Client: The target is the bleomycin resistance protein from Alphaproteobacteria.

Target sequence: MADPADIAVLPVLPSLDLAETKAFYTEKLGLSEVVHEDGTYLILRRPGIELHFWLTDDRGLCENTSIYIRGGGIDALHAEFSMRGIVHERGFEVREWNMKEFYVYDPHGNLLRFGRIPGEEAE

Starting nanobody, with each chain numbered sequentially: QLQLVESGGGLVQAGGSLRLSCTASGSLDIQGWFRQGPGKEREFVASIDVATGITYYVDSVKGRFTISRDNAKNTLYLQMNSLKSEDTAVYYCAAVQYSESKLTLHWGKGTRVTVSS

Here is the predicted structure of the unmutated complex.
Amino acid sequence: MADPADIAVLPVLPSLDLAETKAFYTEKLGLSEVVHEDGTYLILRRPGIELHFWLTDDRGLCENTSIYIRGGGIDALHAEFSMRGIVHERGFEVREWNMKEFYVYDPHGNLLRFGRIPGEEAE
Amino acid sequence: QLQLVESGGGLVQAGGSLRLSCTASGSLDIQGWFRQGPGKEREFVASIDVATGITYYVDSVKGRFTISRDNAKNTLYLQMNSLKSEDTAVYYCAAVQYSESKLTLHWGKGTRVTVSS
């Protein structure tokens, strides 16, 4: 695992309904480890990805929040998420800014962007 | 190491049918099919969750393709009906395996499907 001296930057995403968020992220994105859960805050994890969620009633925050998940391991995530029916629209293509990307929207409109440098694929 | 062995590819006329098979050597959690047509990127076709039986299909094959499993034989099937020239591709079996908090994705070597007009 990570060196204990390592620093990580972890997203904190708005959620309109933490139970719905938990169901989506555990069942569809495979973040099956529930690190923390109470009535206002949720932390979910899978190898390589940890996300935090805070409860809000503001849909606009959800619809205007996005995160970028980067690395050669995203090809495997793309295949997994495709098999669960959650990859949005165009599939996995190189964009004009020279990143190969795919996208997932959560139920409240948060946008998860997955990207890597072309040729950087792992596995 | 999980092995996936595809079979059933071949040459077929437009409007015809083929059935692809993919036998897995061990336990897995989700199994599906991808395809790569000439000059195209690999694309998702269909999947099935082994435990729940829930299926997903790309829109372009809905109503024409049916994915299923024989759990006793650990074998995935793709019944492809009303085939079109745009279905011409190498079809790859894929499997997701969860173990010890680790996700592993496995691929078969592929089986070629050619749809002639």

Consultant: Every structure and binding outcome here is a computed prediction, and none is supported by experiment.

Client: The first mutant is G32Y/Y98Q. The binder's Gly32 grazes target Met83, while its Tyr98 hydrogen-bonds to target Glu80 and Arg84 and rests against the latter. What happens?

Consultant: Predicted affinity decreases sharply, and no reliable binding pose emerges, so there are no new contacts to read. Tyrosine may not fit where glycine sits, and glutamine may fall short of Tyr98's partners.

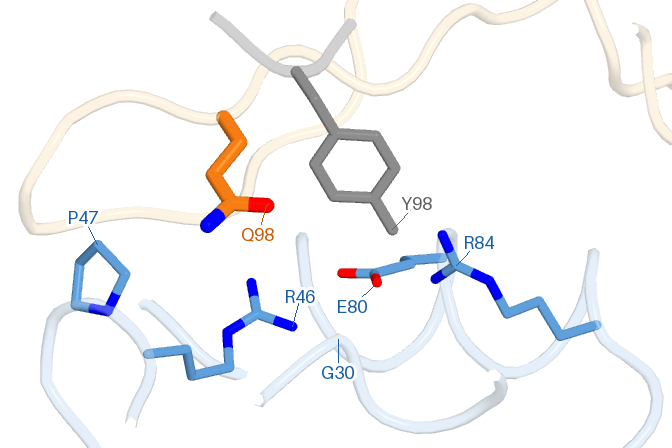
Y98Q overlaid on the starting pose near target Glu80 and Arg84, with the old side chain gray, the new one orange and target residues blue. Throughout, dashed lines are the polar contacts of just the one model drawn; some don't hold up in repeat predictions, and the text doesn't count them.

Client: What about S101G/L105R? Binder Ser101 brushes target Pro47, and Leu105 lies against target Ala76 and Ala79.

Consultant: It is predicted to bind far more weakly, with no dependable pose. Those alanines form a nonpolar patch on a helix, probably a poor home for a charged arginine, though glycine could also loosen the binder's loop.

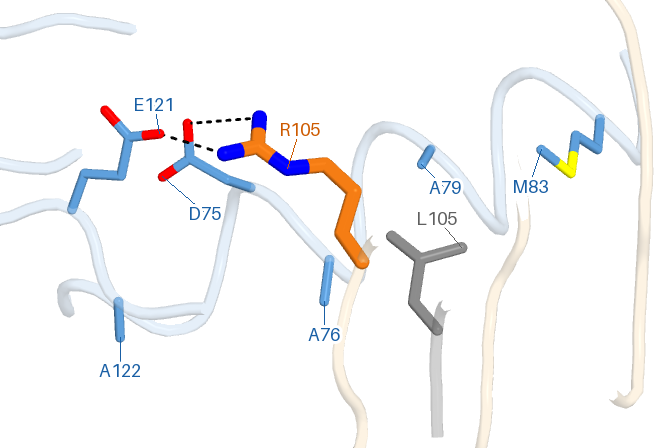
L105R beside target Asp75, Ala76 and Ala79.

Client: S47D/L105F replaces the same leucine, along with binder Ser47, which touches target Met83 and hydrogen-bonds to its backbone.

Consultant: The pair is predicted to be strongly deleterious, and the binder's placement becomes uncertain. Aspartate may bury a charge where the serine hydroxyl fits, and phenylalanine, though nonpolar, may have an unsuitable shape.

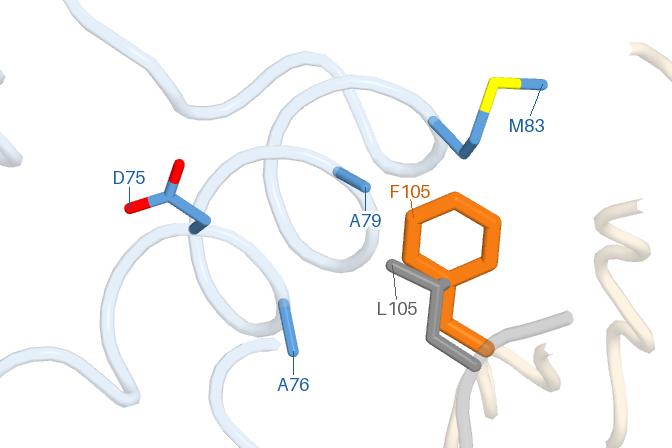
L105F near target Ala76, Ala79 and Met83.

Client: How does G32A/L103I fare? Binder Gly32 sits at the edge of target Met83, and Leu103 leans on target Glu80.

Consultant: It is predicted to bind much worse, without a clear pose. Both changes are chemically small, and the contacts don't explain so large an effect. Perhaps position 32 lacks room even for a methyl group.

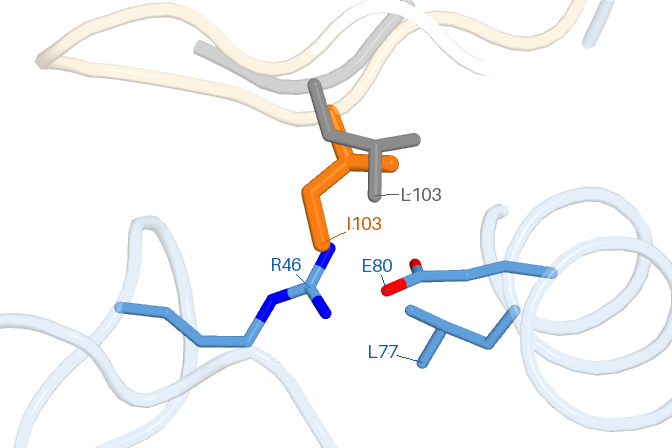
L103I overlaid on the starting pose, with target Arg46, Leu77 and Glu80.

Client: And S47I/L103H, changing the serine bonded to target Met83 and the leucine against target Glu80?

Consultant: Predicted affinity decreases steeply, so the starting design remains the incumbent. No trustworthy complex forms. Isoleucine's side chain cannot supply the serine's hydrogen bond, a plausible cost, but histidine's share is unknown.

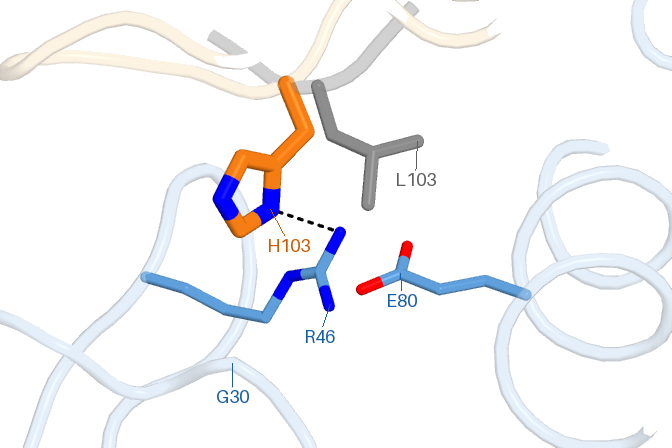
L103H with target Gly30, Arg46 and Glu80.

Client: Next is V96I/L103Q. Binder Val96 contacts target Glu80 and Met83, and Leu103 contacts that same glutamate.

Consultant: This mutant is predicted to bind far more tightly and becomes the incumbent, carrying both substitutions forward. Ile96 keeps valine's partners, and Gln103 hydrogen-bonds to target Arg84, while binder Tyr98 loses its bond to that arginine. Isoleucine may fill the space more completely, and glutamine's amide likely suits these charged surroundings, but the two effects cannot be separated.

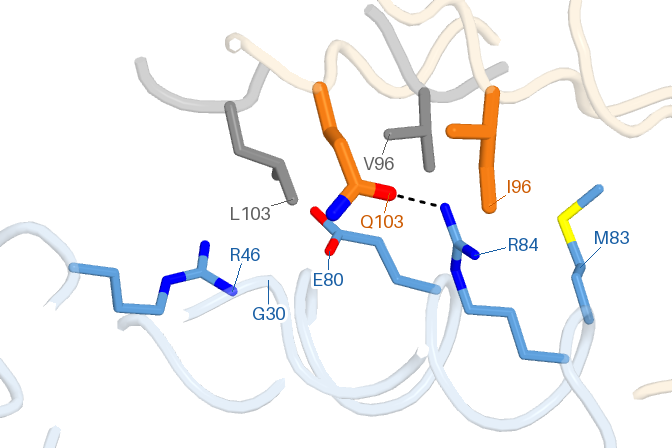
V96I/L103Q with target Glu80, Met83 and Arg84.

Client: What does Y56L/S101R do? In the incumbent, Tyr56 lies against target Arg84 and Gly85, and Ser101 just reaches target Ser32.

Consultant: It is predicted to bind worse, so neither substitution stays. Arg101 forms a salt bridge with target Glu33, and binder Tyr98 regains its bond and packing with target Arg84. Leu56 touches that arginine but not Gly85. Losing the broad aromatic ring may outweigh the added polar contacts.

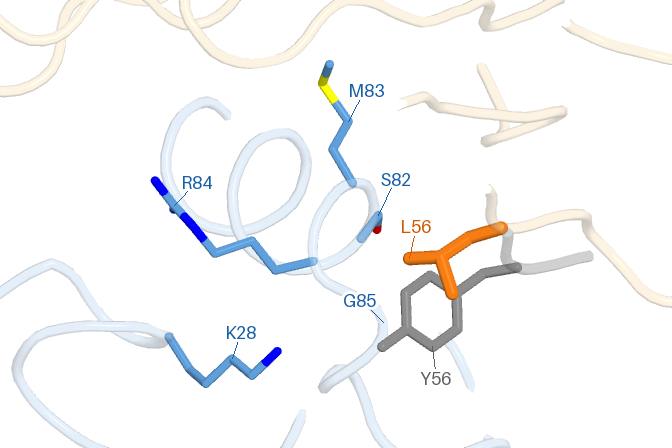
Y56L near target Lys28, Arg84 and Gly85.

Client: Consider S47K/L105G. Binder Ser47 still bonds to the backbone of target Met83, and Leu105 now rests on target Ala76.

Consultant: A large decrease in predicted affinity follows, with no settled pose. Lysine is probably too long and too charged for the serine's site, while glycine removes the side chain covering the target alanine.

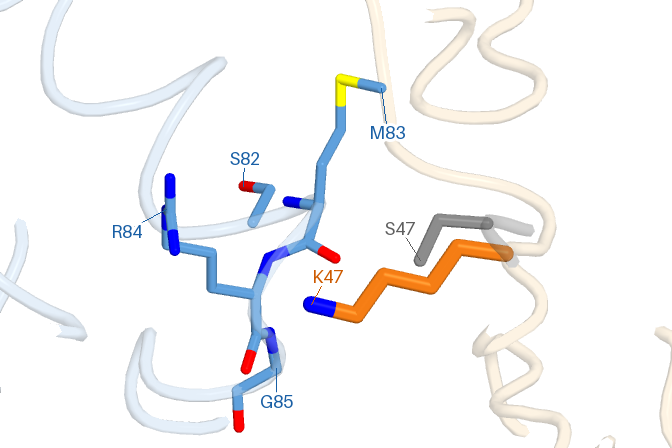
S47K overlaid on the incumbent's pose, near target Ser82, Met83 and Arg84.

Client: G32L/Y56W changes the glycine next to target Met83 and the tyrosine against target Arg84 and Gly85. The result?

Consultant: Binding is predicted to be much weaker, and the binder cannot be placed reliably. Tryptophan stays aromatic but is larger, and leucine may crowd the methionine, as other side chains at position 32 might.

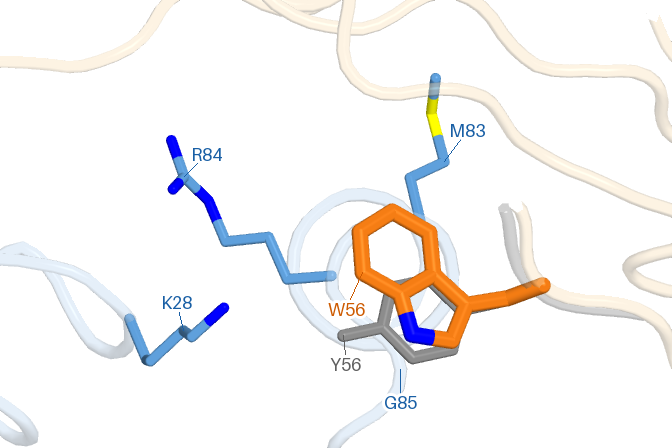
Y56W overlaid on the incumbent's pose, with target Lys28, Arg84 and Gly85.

Client: What of S47W/Y56H, replacing that tyrosine and the serine bonded to target Met83?

Consultant: That combination is predicted to be severely deleterious, leaving the contacts unresolved. Tryptophan likely needs far more room than serine occupies, and histidine offers less surface than tyrosine.

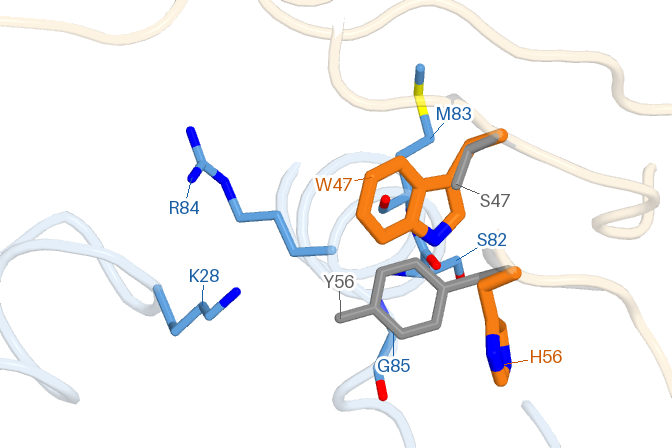
S47W/Y56H overlaid on the incumbent's pose, around target Met83, Arg84 and Gly85.

Client: In S47M/A94D, both original binder residues, Ser47 and Ala94, touch target Met83.

Consultant: Predicted affinity decreases greatly, and no convincing pose remains. Methionine gives up the serine hydroxyl, and aspartate would put a charge against a nonpolar side chain, where shedding water is costly. Either could be responsible.

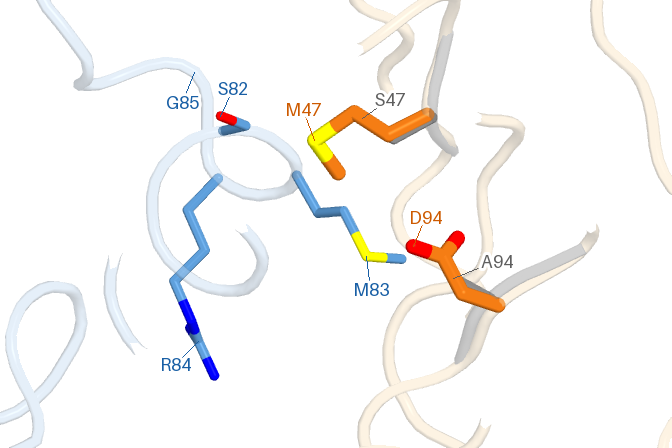
S47M/A94D overlaid on the incumbent's pose, by target Ser82 and Met83.

Client: How about Q31I/S47V? Binder Gln31 has only a glancing contact with target Met83, the serine's hydrogen-bond partner.

Consultant: The mutant is predicted to bind far worse, with its orientation undetermined. Valine is fairly small, but it is branched and has no hydroxyl, so modest size may not suffice at position 47. Ile31 could contribute too.

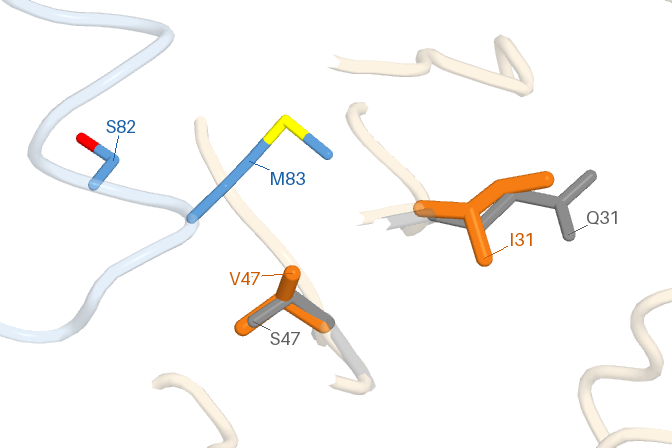
Q31I/S47V overlaid on the incumbent's pose, with target Ser82 and Met83.

Client: Q31V/G32M alters neighbouring binder residues that each skim target Met83. What is expected?

Consultant: Much weaker binding is predicted, again without a credible pose. Glycine may be useful here because it leaves space for the target's methionine, which a long side chain would take up. That remains an inference, since position 31 changes too.

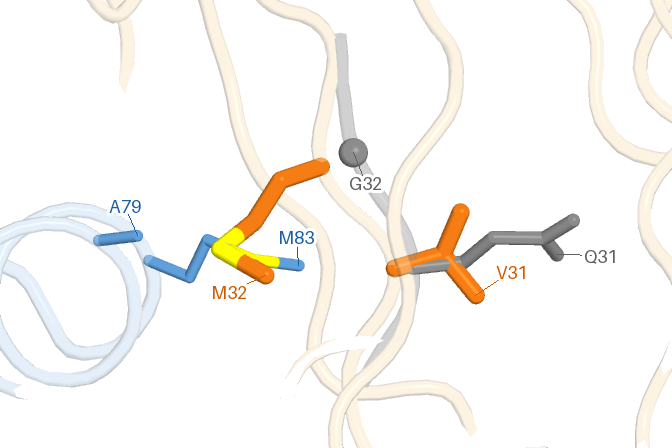
Q31V/G32M overlaid on the incumbent's pose, near target Ala79 and Met83.

Client: And D29E/S101G? Binder Asp29 has no consistent partner on the target, and Ser101 lightly touches target Ser32.

Consultant: Predicted affinity increases, and both substitutions join the incumbent. Glu29 forms a salt bridge with target Arg84, while Gly101 keeps the faint contact with Ser32. Glutamate's extra methylene plausibly supplies the reach, although glycine may also help. Its presence here suggests that arginine was the greater problem in S101G/L105R.

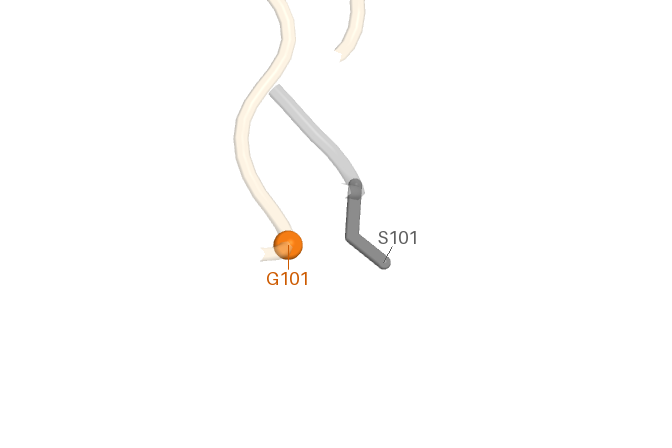
S101G, with no target residue close enough to be drawn.

Client: Then comes E29D/G32P. Binder Glu29 pairs with target Arg84, and Gly32 borders target Met83.

Consultant: It is predicted to be highly deleterious, and no firm pose is found. Shortening the acid may break the salt bridge, but earlier incumbents dock with Asp29. Proline is the likelier culprit, since it adds bulk and constrains the backbone.

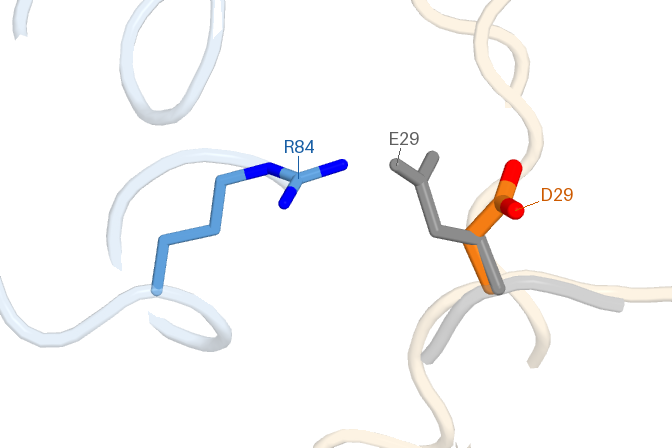
E29D overlaid on the incumbent's pose, beside target Arg84.

Client: What happens with I96V/L105R? Binder Ile96 sits against target Glu80 and Met83, and Leu105 against target Ala76.

Consultant: It is predicted to bind much more weakly, with no reliable geometry. The starting design docks with Val96, so suspicion falls mainly on exchanging the nonpolar leucine for arginine.

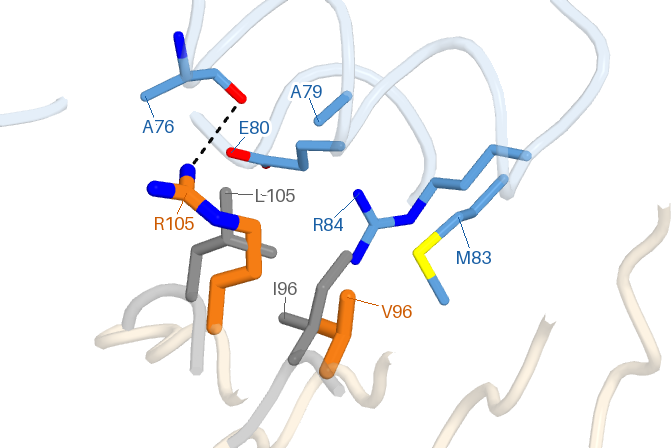
I96V/L105R with target Ala76, Ala79, Glu80 and Met83.

Client: S47D/L105K replaces the serine at target Met83 and the leucine at target Ala76. How does it compare?

Consultant: Predicted affinity falls far below the incumbent's, and the arrangement is uncertain. Both substitutions bring charge to sites held by neutral residues, probably without enough compensation for the water they lose.

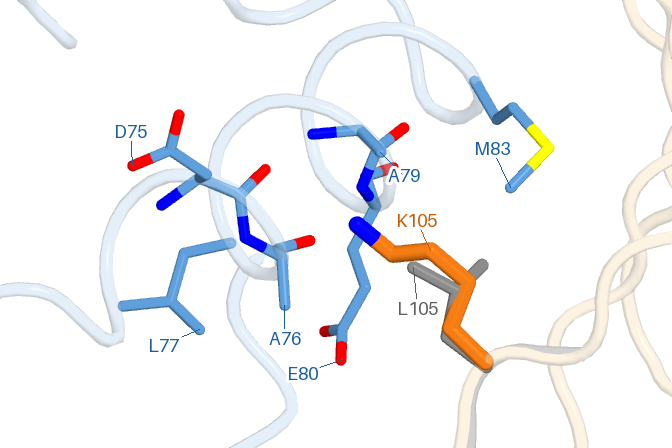
L105K overlaid on the incumbent's pose, near target Asp75, Ala76 and Glu80.

Client: What about Q31L/S47F? Binder Gln31 grazes target Met83, whose backbone bonds to the binder's Ser47.

Consultant: This pair is predicted to bind far worse and yields no well-defined complex. Phenylalanine may both crowd the site and forfeit the hydrogen bond. Leucine's own effect cannot be told apart.

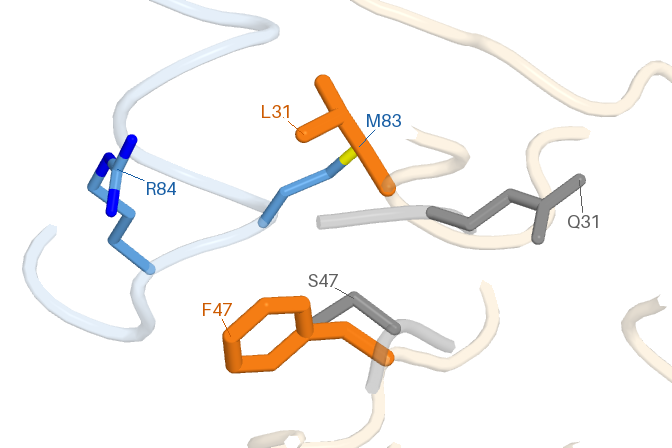
Q31L/S47F overlaid on the incumbent's pose, with target Met83 and Arg84.

Client: And S47N/L105H, at the binder's contacts with target Met83 and Ala76 respectively?

Consultant: Predicted affinity decreases heavily, so the incumbent stands. There is no dependable pose to inspect. Asparagine can hydrogen-bond but may not match serine's geometry, and histidine is more polar and flatter than leucine.

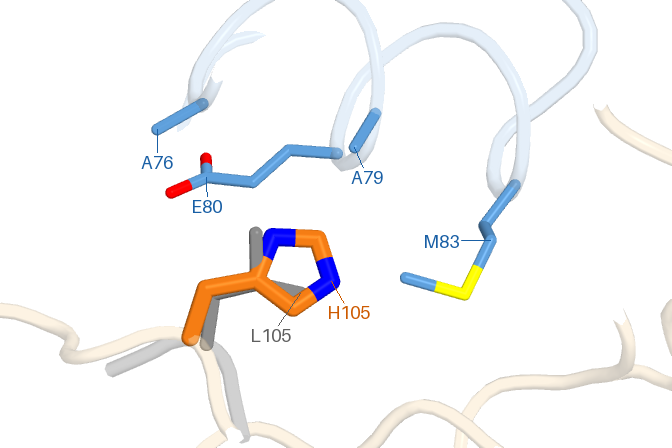
L105H overlaid on the incumbent's pose, near target Ala76 and Ala79.

Client: Which design ranks highest overall?

Consultant: The one carrying D29E/V96I/S101G/L103Q. It is predicted to bind far better than the start, with moderate confidence in the modelled interface.

Final sequence: QLQLVESGGGLVQAGGSLRLSCTASGSLEIQGWFRQGPGKEREFVASIDVATGITYYVDSVKGRFTISRDNAKNTLYLQMNSLKSEDTAVYYCAAIQYSEGKQTLHWGKGTRVTVSS

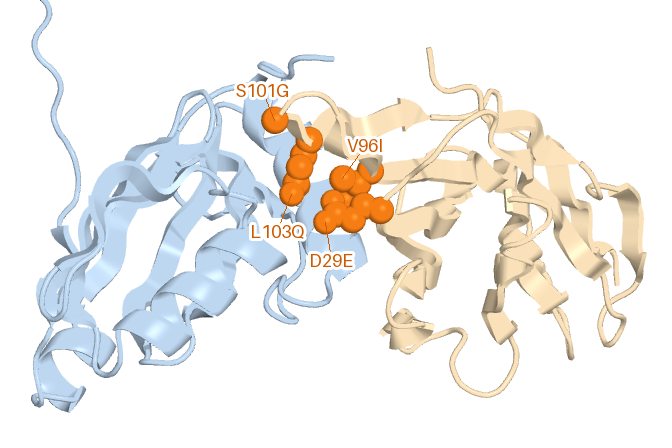
The final complex, with the target pale blue, the binder pale orange and side chains that differ from the start as orange spheres.

Client: So what does this target want from a binder?

Consultant: The predictions favor a close, mostly nonpolar fit around target Met83, supplied by binder Ile30, Phe34, Phe44, Ala94 and Ile96. Along the same helix, binder Leu105 covers target Ala76 and Trp107 covers target Ala79, while the aromatic Tyr56 lies over target Arg84 and Gly85.

They also favor polar partners for the target's charges. Binder Glu29, a long acid, and Gln103, an amide, engage target Arg84, and binder Glu41 pairs with target Lys100. Binder Ser47 offers a small hydroxyl to the backbone of target Met83.

They disfavor adding a side chain at binder Gly32, replacing Ser47, or trading Leu105 for a charged residue, a ring or glycine. Charge at Ala94 also looks risky. Every mutant changes two positions, so these preferences are inferred, and are best supported where the pattern repeats, at positions 32, 47 and 105.